# Antibody substitutions against a DUF1858 domain-containing protein

The site on this DUF1858 domain-containing protein, from candidate-phyla bacteria, posed a mixed chemical problem. Its helices and loops presented methionine, leucine, proline and tyrosine beside acids and lysines, so an antibody Fv had to cover nonpolar surface without burying unpaired charges.

Target: MAQKIDSKSLLSSIIEKKGAEEALSKYKVPCLTCPMAQYEMKSLTIGDICKMYGLDCPKIIADLNKL

Starting Fv: VH: QVQLVQSGAEVKKPGSSVKVSCKASGGSISDLVISWVRQAPGQGLEWMGWIMPSEDATNYAQKFQGRVIITADESSNTAYMELNSLKSEDTAVYYCAKIKIEEDEEEGGVVTFALDIWGQGTMVTVSS VL: DIVLTQTPLSLPVSLGDQASISCRSSQSLPDSYANHTLHWYLQKPGQSPKLLIYKVSERASGVPDRFSGSGSGTDFTLKISRVEAEDLGVYFCSQELFAAEYTFGAGTKLELK

This is the structural model for those sequences.
């Protein structure tokens, strides 16, 4: 059963989901696959990213849960 | 210790481009991550982007996406920042700086990316 | 978006004074992240910025112990116990964003009365 994403989900868990990188590319999220991003994937949640960049987190989470 | 020495001041016309160099010494540019920050006269600091030459990777601030190109030449041990379509508001001192990477495995793998070594700055003046 | 608000913007002092500079973040990030990503830089007149304090409270190499940093949550403070002439300049706080992006405060100018 696919695990439901919420604002406390780690980026490392989200990026393992098929299509997550492509879905997130629609927003102002920086390069998720670049080397510097790899350092932070286990320390930041999608909620944290939304705070940093002023994103509509319920909308992003809804999009990620459609995958 | 790594040192960063930048190219000299430039005067440019609106609509032109500028390419600022940042030469590393005391270490190889391929072992560094170089960030670029600018400061308009009497203003604060504004991050522009970084390059990680070992991974052939760059990241640009959204404001500069499409206008900035950051490159590195390992043979000359030099990073470059090119800013296109210059406007008067691009008048600033442009700095390169080395990212200090520290990992703290005990804090859940949190990483620090402080700017620990800065070049001397390059004044770019855009005027008619 | 994270906005860093520094107060005051100008801090007139006499040599030997204690000085305190505030950096307030518009958003609360997890404490473990903030404790590794909030830094202070000093730009002396005519010079490039230099790393002064990183990870909230860690002095960079060669920084005298009269400089101290503290804070958590959204509120961070830089203190100078006794201001010396070499301390004059503009102090910037910075917050890392994702993937080594940065945002900076507007700066606090430490200057003589």
């Amino acid at each position: 059963m696919a695990q439901k994403i919420d604002s406390k989900s780690l980026l490392s868990s989200i990026i393992e989901k098929k299509g997550a990188e492509e879905a997130l590319s629609k927003y102002k999220v920086p390069c998720l696959t670049c080397p510097m991003a790899q350092y932070e994937m286990k320390s930041l949640t999608i909620g944290d990213i939304c705070k940093m960049y002023g994103l509509d987190c319920p909308k992003i989470i809804a999009d990620l849960n459609k995958l | 210790q790594v040192q960063l020495v930048q190219s000299g001041a430039e005067v440019k016309k609106p609509g032109s481009s500028v390419k600022v160099s940042c030469k590393a010494s005391g270490g190889s540019i391929s072992d560094l991550v170089i960030s670029w920050v600018r400061q308009a006269p009497g203003q604060g600091l504004e991050w522009m982007g970084w390059i990680m030459p070992s991974e052939d990777a760059t990241n640009y601030a959204q404001k500069f996406q499409g206008r900035v190109i950051i490159t590195a030449d390992e043979s000359s041990n030099t990073a470059y920042m090119e800013l296109n379509s210059l406007k008067s508001e691009d008048t600033a001192v442009y700095y390169c700086a080395k990212i200090k990477i520290e990992e703290d495995e005990e804090e859940g793998g949190v990483v620090t990316f402080a700017l620990d070594i800065w070049g001397q700055g390059t004044m770019v003046t855009v005027s008619s | 978006d994270i906005v860093l608000t520094q107060t005051p913007l100008s801090l007139p002092v006499s040599l030997g004074d204690q000085a305190s500079i505030s950096c307030r973040s518009s958003q609360s990030l997890p404490d473990s992240y903030a404790n590794h990503t909030l830094h202070w830089y000093l730009q002396k007149p005519g010079q490039s910025p230099k790393l002064l304090i990183y990870k909230v409270s860690e002095r960079a190499s060669g920084v005298p112990d009269r400089f101290s940093g503290s804070g958590s949550g959204t509120d961070f403070t830089l203190k100078i116990s006794r201001v010396e002439a070499e301390d004059l300049g503009v102090y910037f706080c910075s917050q890392e964003l994702f993937a080594a992006e940065y945002t900076f405060g507007a700066g606090t100018k430490l200057e003589l009365k």

All structures and changes in binding came from prediction, not measurement. Antibody residues are marked VH or VL and numbered sequentially along each chain; unmarked residues are the target's. Each trial modified the working design, the best so far.

## Trial 1

In VH Val33→Ile/VL Phe98→Asp, the valine had grazed Met36, while the CDR-L3 phenylalanine had occupied a pocket including Leu11, Leu32, Ala37, Glu40, Ile49 and Tyr53. Predicted binding was far weaker. No reliable pose emerged, plausibly because a carboxylate suited neither the nonpolar lining nor Glu40.

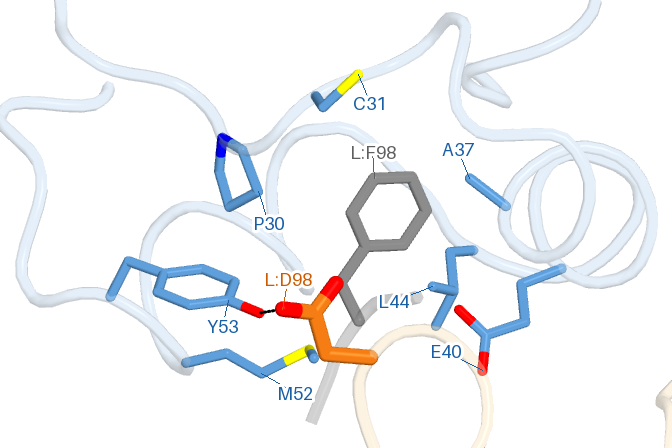
VL Phe98→Asp near Ala37, Glu40 and Tyr53, with the old side chain gray, the new one orange and target residues blue. Dashes in these pictures mark polar contacts in a single prediction; the description keeps to bonds found in a majority of the models.

## Trial 2

VH Gly108→Ile/VL Leu97→Ile replaced a CDR-H3 glycine that had hardly reached Lys42 and a CDR-L3 leucine resting on Tyr53. The pair was predicted to improve binding and entered the working design. VH Ile108 lay against Lys42, and VL Ile97 against Met52 and Tyr53. Added nonpolar contact may have outweighed hydrogen bonds lost elsewhere, though neither substitution was tested alone.

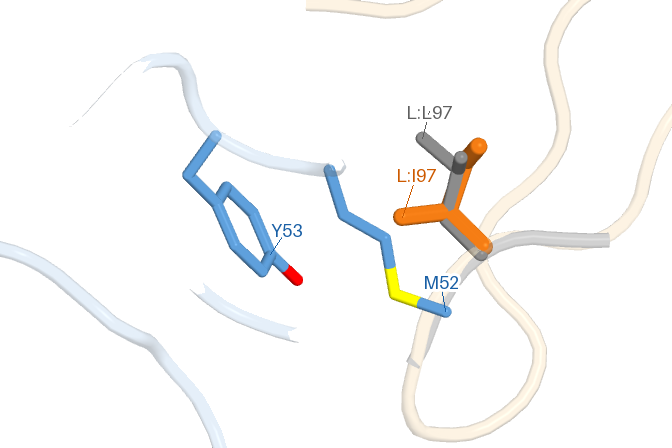
VL Leu97→Ile beside Met52 and Tyr53.

## Trial 3

VL Phe98→Ile/VL Ala100→Ser changed the pocket residue and an alanine that had brushed Met36. The result was a much poorer predicted binder. It could not be placed confidently; perhaps a short, branched side chain could not fill the ring's space.

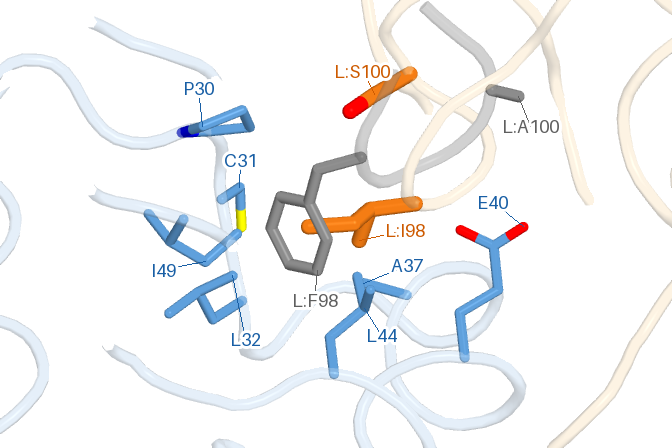
VL Phe98→Ile/VL Ala100→Ser near Leu32, Ala37 and Ile49.

## Trial 4

Before VH Asn59→Tyr/VL Phe98→Leu, the CDR-H2 asparagine had touched Cys31 and the phenylalanine had filled the pocket. The combination was predicted to be strongly deleterious. The tyrosine added contact with Cys34, but the leucine, although still against Leu32 and Ala37, missed Leu11, Ile49 and Tyr53. Hydrophobicity without the ring's reach seemed insufficient.

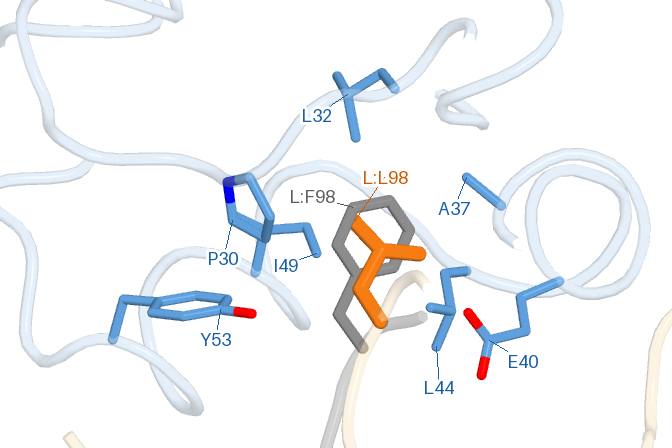
VL Phe98→Leu among Leu32, Ala37, Ile49 and Tyr53.

## Trial 5

VH Gly109→Phe/VL Leu29→Arg altered a CDR-H3 glycine whose backbone had hydrogen-bonded to Ser43 and a CDR-L1 leucine lying on Lys51 and Met52. Predicted binding became much weaker, and no dependable pose was found. Arginine may have been repelled by Lys51, or the loop may have needed glycine's flexibility.

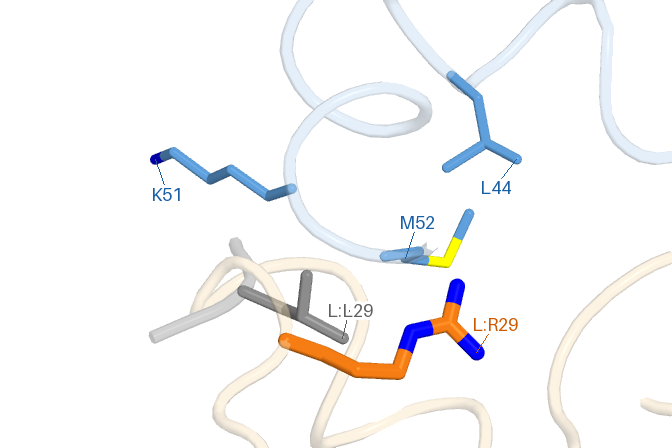
VL Leu29→Arg near Leu44, Lys51 and Met52.

## Trial 6

VL Leu29→Val/VL Ala100→Leu shortened the side chain on Lys51 and Met52 and enlarged the one skimming Met36. This was predicted to impair binding greatly. Without a trustworthy pose, lost reach and new crowding remained only possible explanations.

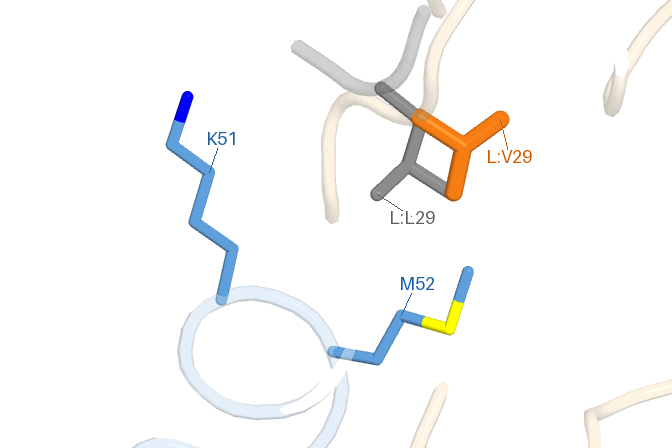
VL Leu29→Val beside Lys51 and Met52.

## Trial 7

VL Ala99→Leu/VL Glu101→Met lay within CDR-L3. The alanine had touched Cys31, Met36 and Ala37, its backbone bonding to Glu40, and the glutamate had hydrogen-bonded to Tyr53. The variant was a far poorer predicted binder. Leucine kept the backbone bond, but methionine only leaned on Tyr53, and VH Trp50 lost Cys31 and Cys34. Crowding or the missing hydrogen bond could have been responsible.

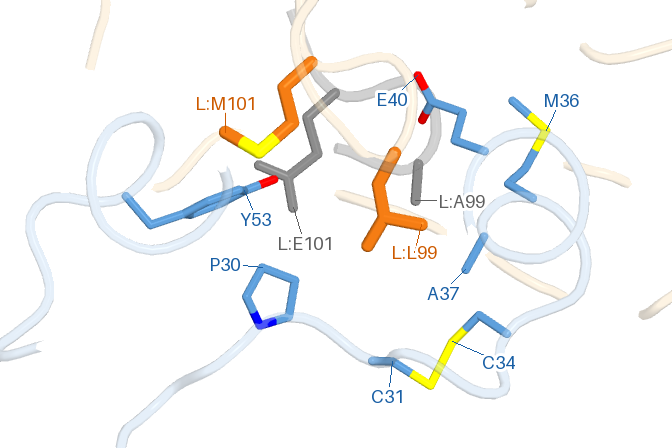
VL Ala99→Leu/VL Glu101→Met near Met36, Glu40 and Tyr53.

## Trial 8

In CDR-H3, VH Val110→Ile/VH Phe113→Arg replaced a valine at the fringe of Tyr39 and Ser43 and a ring against Met36, Tyr39 and Glu40. Predicted binding was stronger, and both substitutions joined the working design. Arginine stayed against Met36, hydrogen-bonded to its backbone and formed a salt bridge with Glu40, while isoleucine only grazed Ser43. Pairing the acid plausibly helped, though the two contributions were not separated.

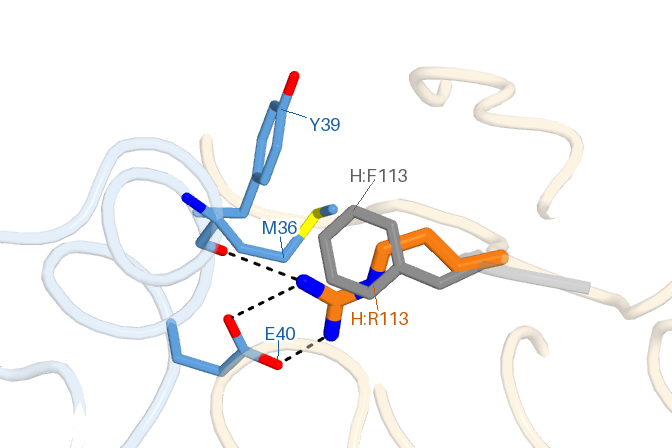
VH Phe113→Arg beside Met36, Tyr39 and Glu40.

## Trial 9

VL Pro30→Tyr/VL Ala99→Val changed a CDR-L1 proline on Leu44 and Asp48 and the alanine beside Cys31, Met36 and Ala37. The pair was predicted to be highly deleterious. Tyrosine scarcely met the proline's partners, and valine lost the backbone bond to Glu40, suggesting that both loops had shifted.

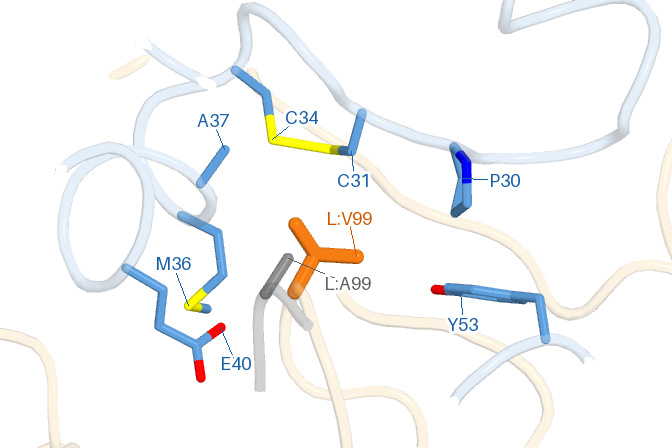
VL Ala99→Val near Cys31, Met36, Ala37 and Glu40.

## Trial 10

VH Arg113→Met/VL Tyr33→Arg replaced two partners of Glu40: the salt-bridging arginine and a hydrogen-bonding CDR-L1 tyrosine that had also covered Leu44 and Met52. Much weaker predicted binding followed. VL Arg33 took over the salt bridge, while methionine touched Met36 without bonding to its backbone. The placement of the positive charge may therefore have mattered.

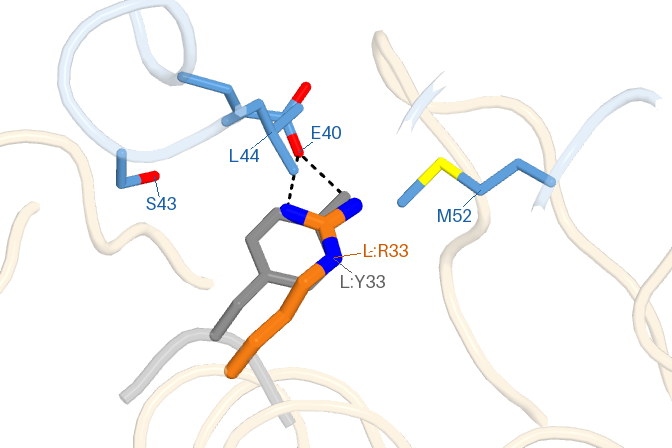
VL Tyr33→Arg near Glu40, Leu44 and Met52.

## Trial 11

VH Met52→Asp/VL Ile97→Leu removed a CDR-H2 methionine from Pro35 and Met36 and reverted the isoleucine that had touched the target's Met52. This was predicted to impair binding. Aspartate made little contact, and leucine settled on Tyr53 instead. Uncovering the nonpolar Pro35 and Met36 was a likely cost, although the reversion could have contributed.

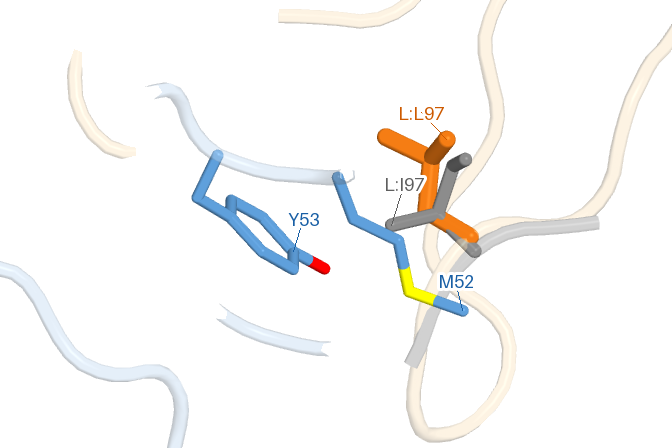
VL Ile97→Leu beside Met52 and Tyr53.

## Trial 12

VH Arg113→Lys/VL Leu29→Phe exchanged the arginine bonded to Met36 and Glu40 and the leucine on Met52. It gave a much poorer predicted binder. Lysine kept the salt bridge but not the bond to the Met36 backbone. Phenylalanine reached Asp48, Lys51 and Met52, but neighbouring VL Pro30 lost Leu44 and Asp48. Either lysine's more limited hydrogen bonding or a displaced CDR-L1 might explain the result.

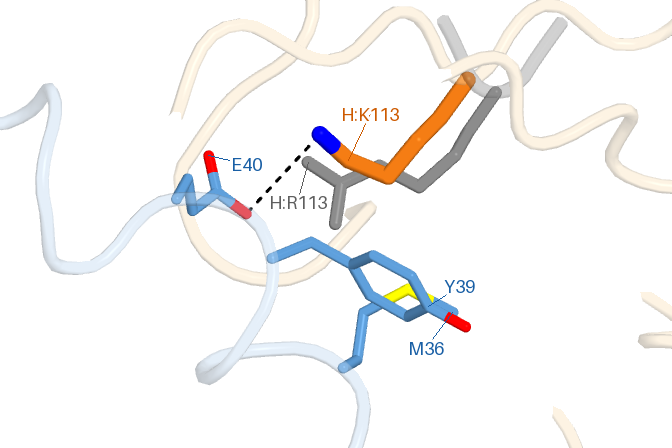
VH Arg113→Lys beside Met36, Tyr39 and Glu40.

## Trial 13

VL Ala99→Met/VL Glu101→Ala lengthened the residue against Cys31, Met36 and Ala37 and trimmed the one hydrogen-bonded to Tyr53. Predicted binding was far weaker. No pose was credible, so crowding and loss of that bond could only be suspected.

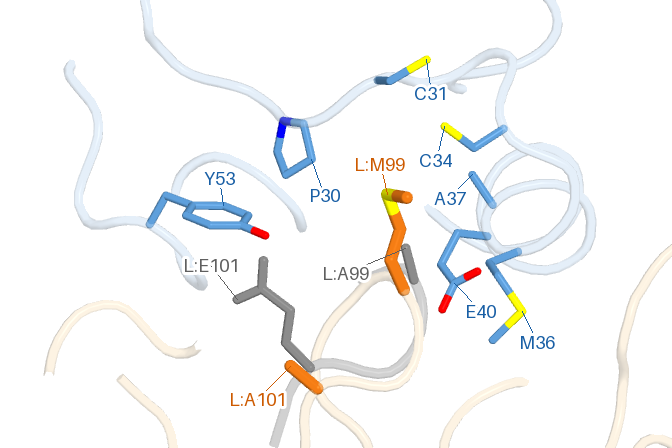
VL Ala99→Met/VL Glu101→Ala near Cys31, Met36 and Tyr53.

## Trial 14

In VL Ser28→Trp/VL Glu101→Val, the CDR-L1 serine had bonded to Lys51 through its backbone, and the glutamate to Tyr53. The substitutions were predicted to impair binding severely. Tryptophan preserved the backbone bond, but valine hardly reached Tyr53, and VH Arg113 lost its hydrogen bond to Met36. These polar losses probably contributed.

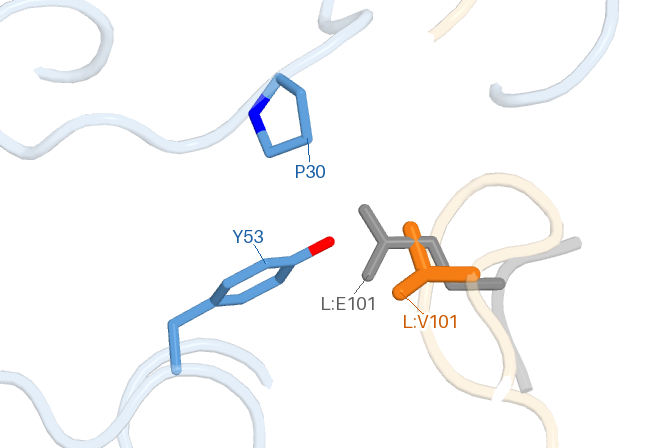
VL Glu101→Val beside Pro30 and Tyr53.

## Trial 15

VL Tyr33→Asp/VL Phe98→Tyr changed the ring covering Glu40, Leu44 and Met52 and the ring in the pocket. Together they were predicted to be strongly deleterious. Aspartate held no stable contact, perhaps repelled by Glu40. The new tyrosine hydrogen-bonded to the backbone of Pro30 and Cys31 but lost Leu11, Val29 and Leu32, suggesting that its hydroxyl redirected the ring.

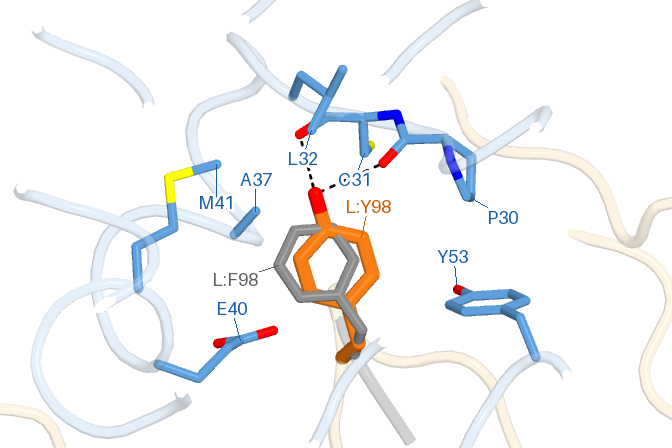
VL Phe98→Tyr among Pro30, Cys31, Ala37 and Tyr53.

## The final design and what the target favored

The best design came from trial 8 and carried VH Gly108→Ile/VH Val110→Ile/VH Phe113→Arg/VL Leu97→Ile. It was a far better predicted binder than the start, with an interface modelled at moderate confidence.

Final Fv: VH: QVQLVQSGAEVKKPGSSVKVSCKASGGSISDLVISWVRQAPGQGLEWMGWIMPSEDATNYAQKFQGRVIITADESSNTAYMELNSLKSEDTAVYYCAKIKIEEDEEEIGIVTRALDIWGQGTMVTVSS VL: DIVLTQTPLSLPVSLGDQASISCRSSQSLPDSYANHTLHWYLQKPGQSPKLLIYKVSERASGVPDRFSGSGSGTDFTLKISRVEAEDLGVYFCSQEIFAAEYTFGAGTKLELK

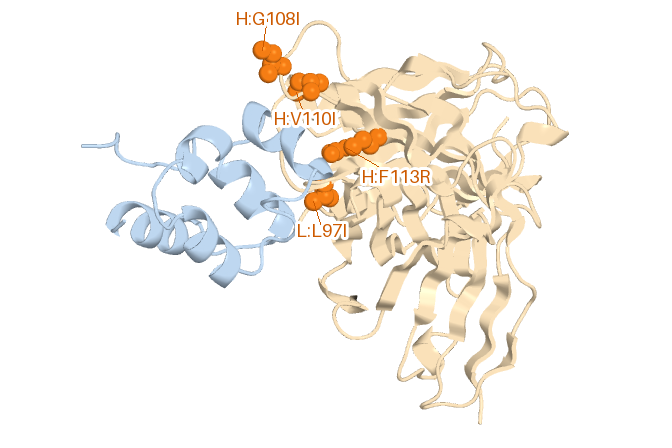
The final complex, with the target pale blue, the binder pale orange and side chains differing from the start as orange spheres.

Because substitutions came in pairs, preferences at single positions remained inferences. The predictions favored phenylalanine at VL 98 for the nonpolar pocket, with VH Arg113 and VL Tyr33 satisfying Glu40 at its edge. Around that core, they favored nonpolar cover: VH Met52 on Pro35 and Met36, VL Leu29 and VL Ile97 on the target's Met52, and VH Ile108 along Lys42. They also favored small residues at VL 99 and VL 100 and a hydrogen-bond acceptor for Tyr53 at VL 101. They disfavored smaller or more polar pocket residues, extra bulk at VL 99, resizing VL Leu29, and aspartate facing nonpolar surface or Glu40.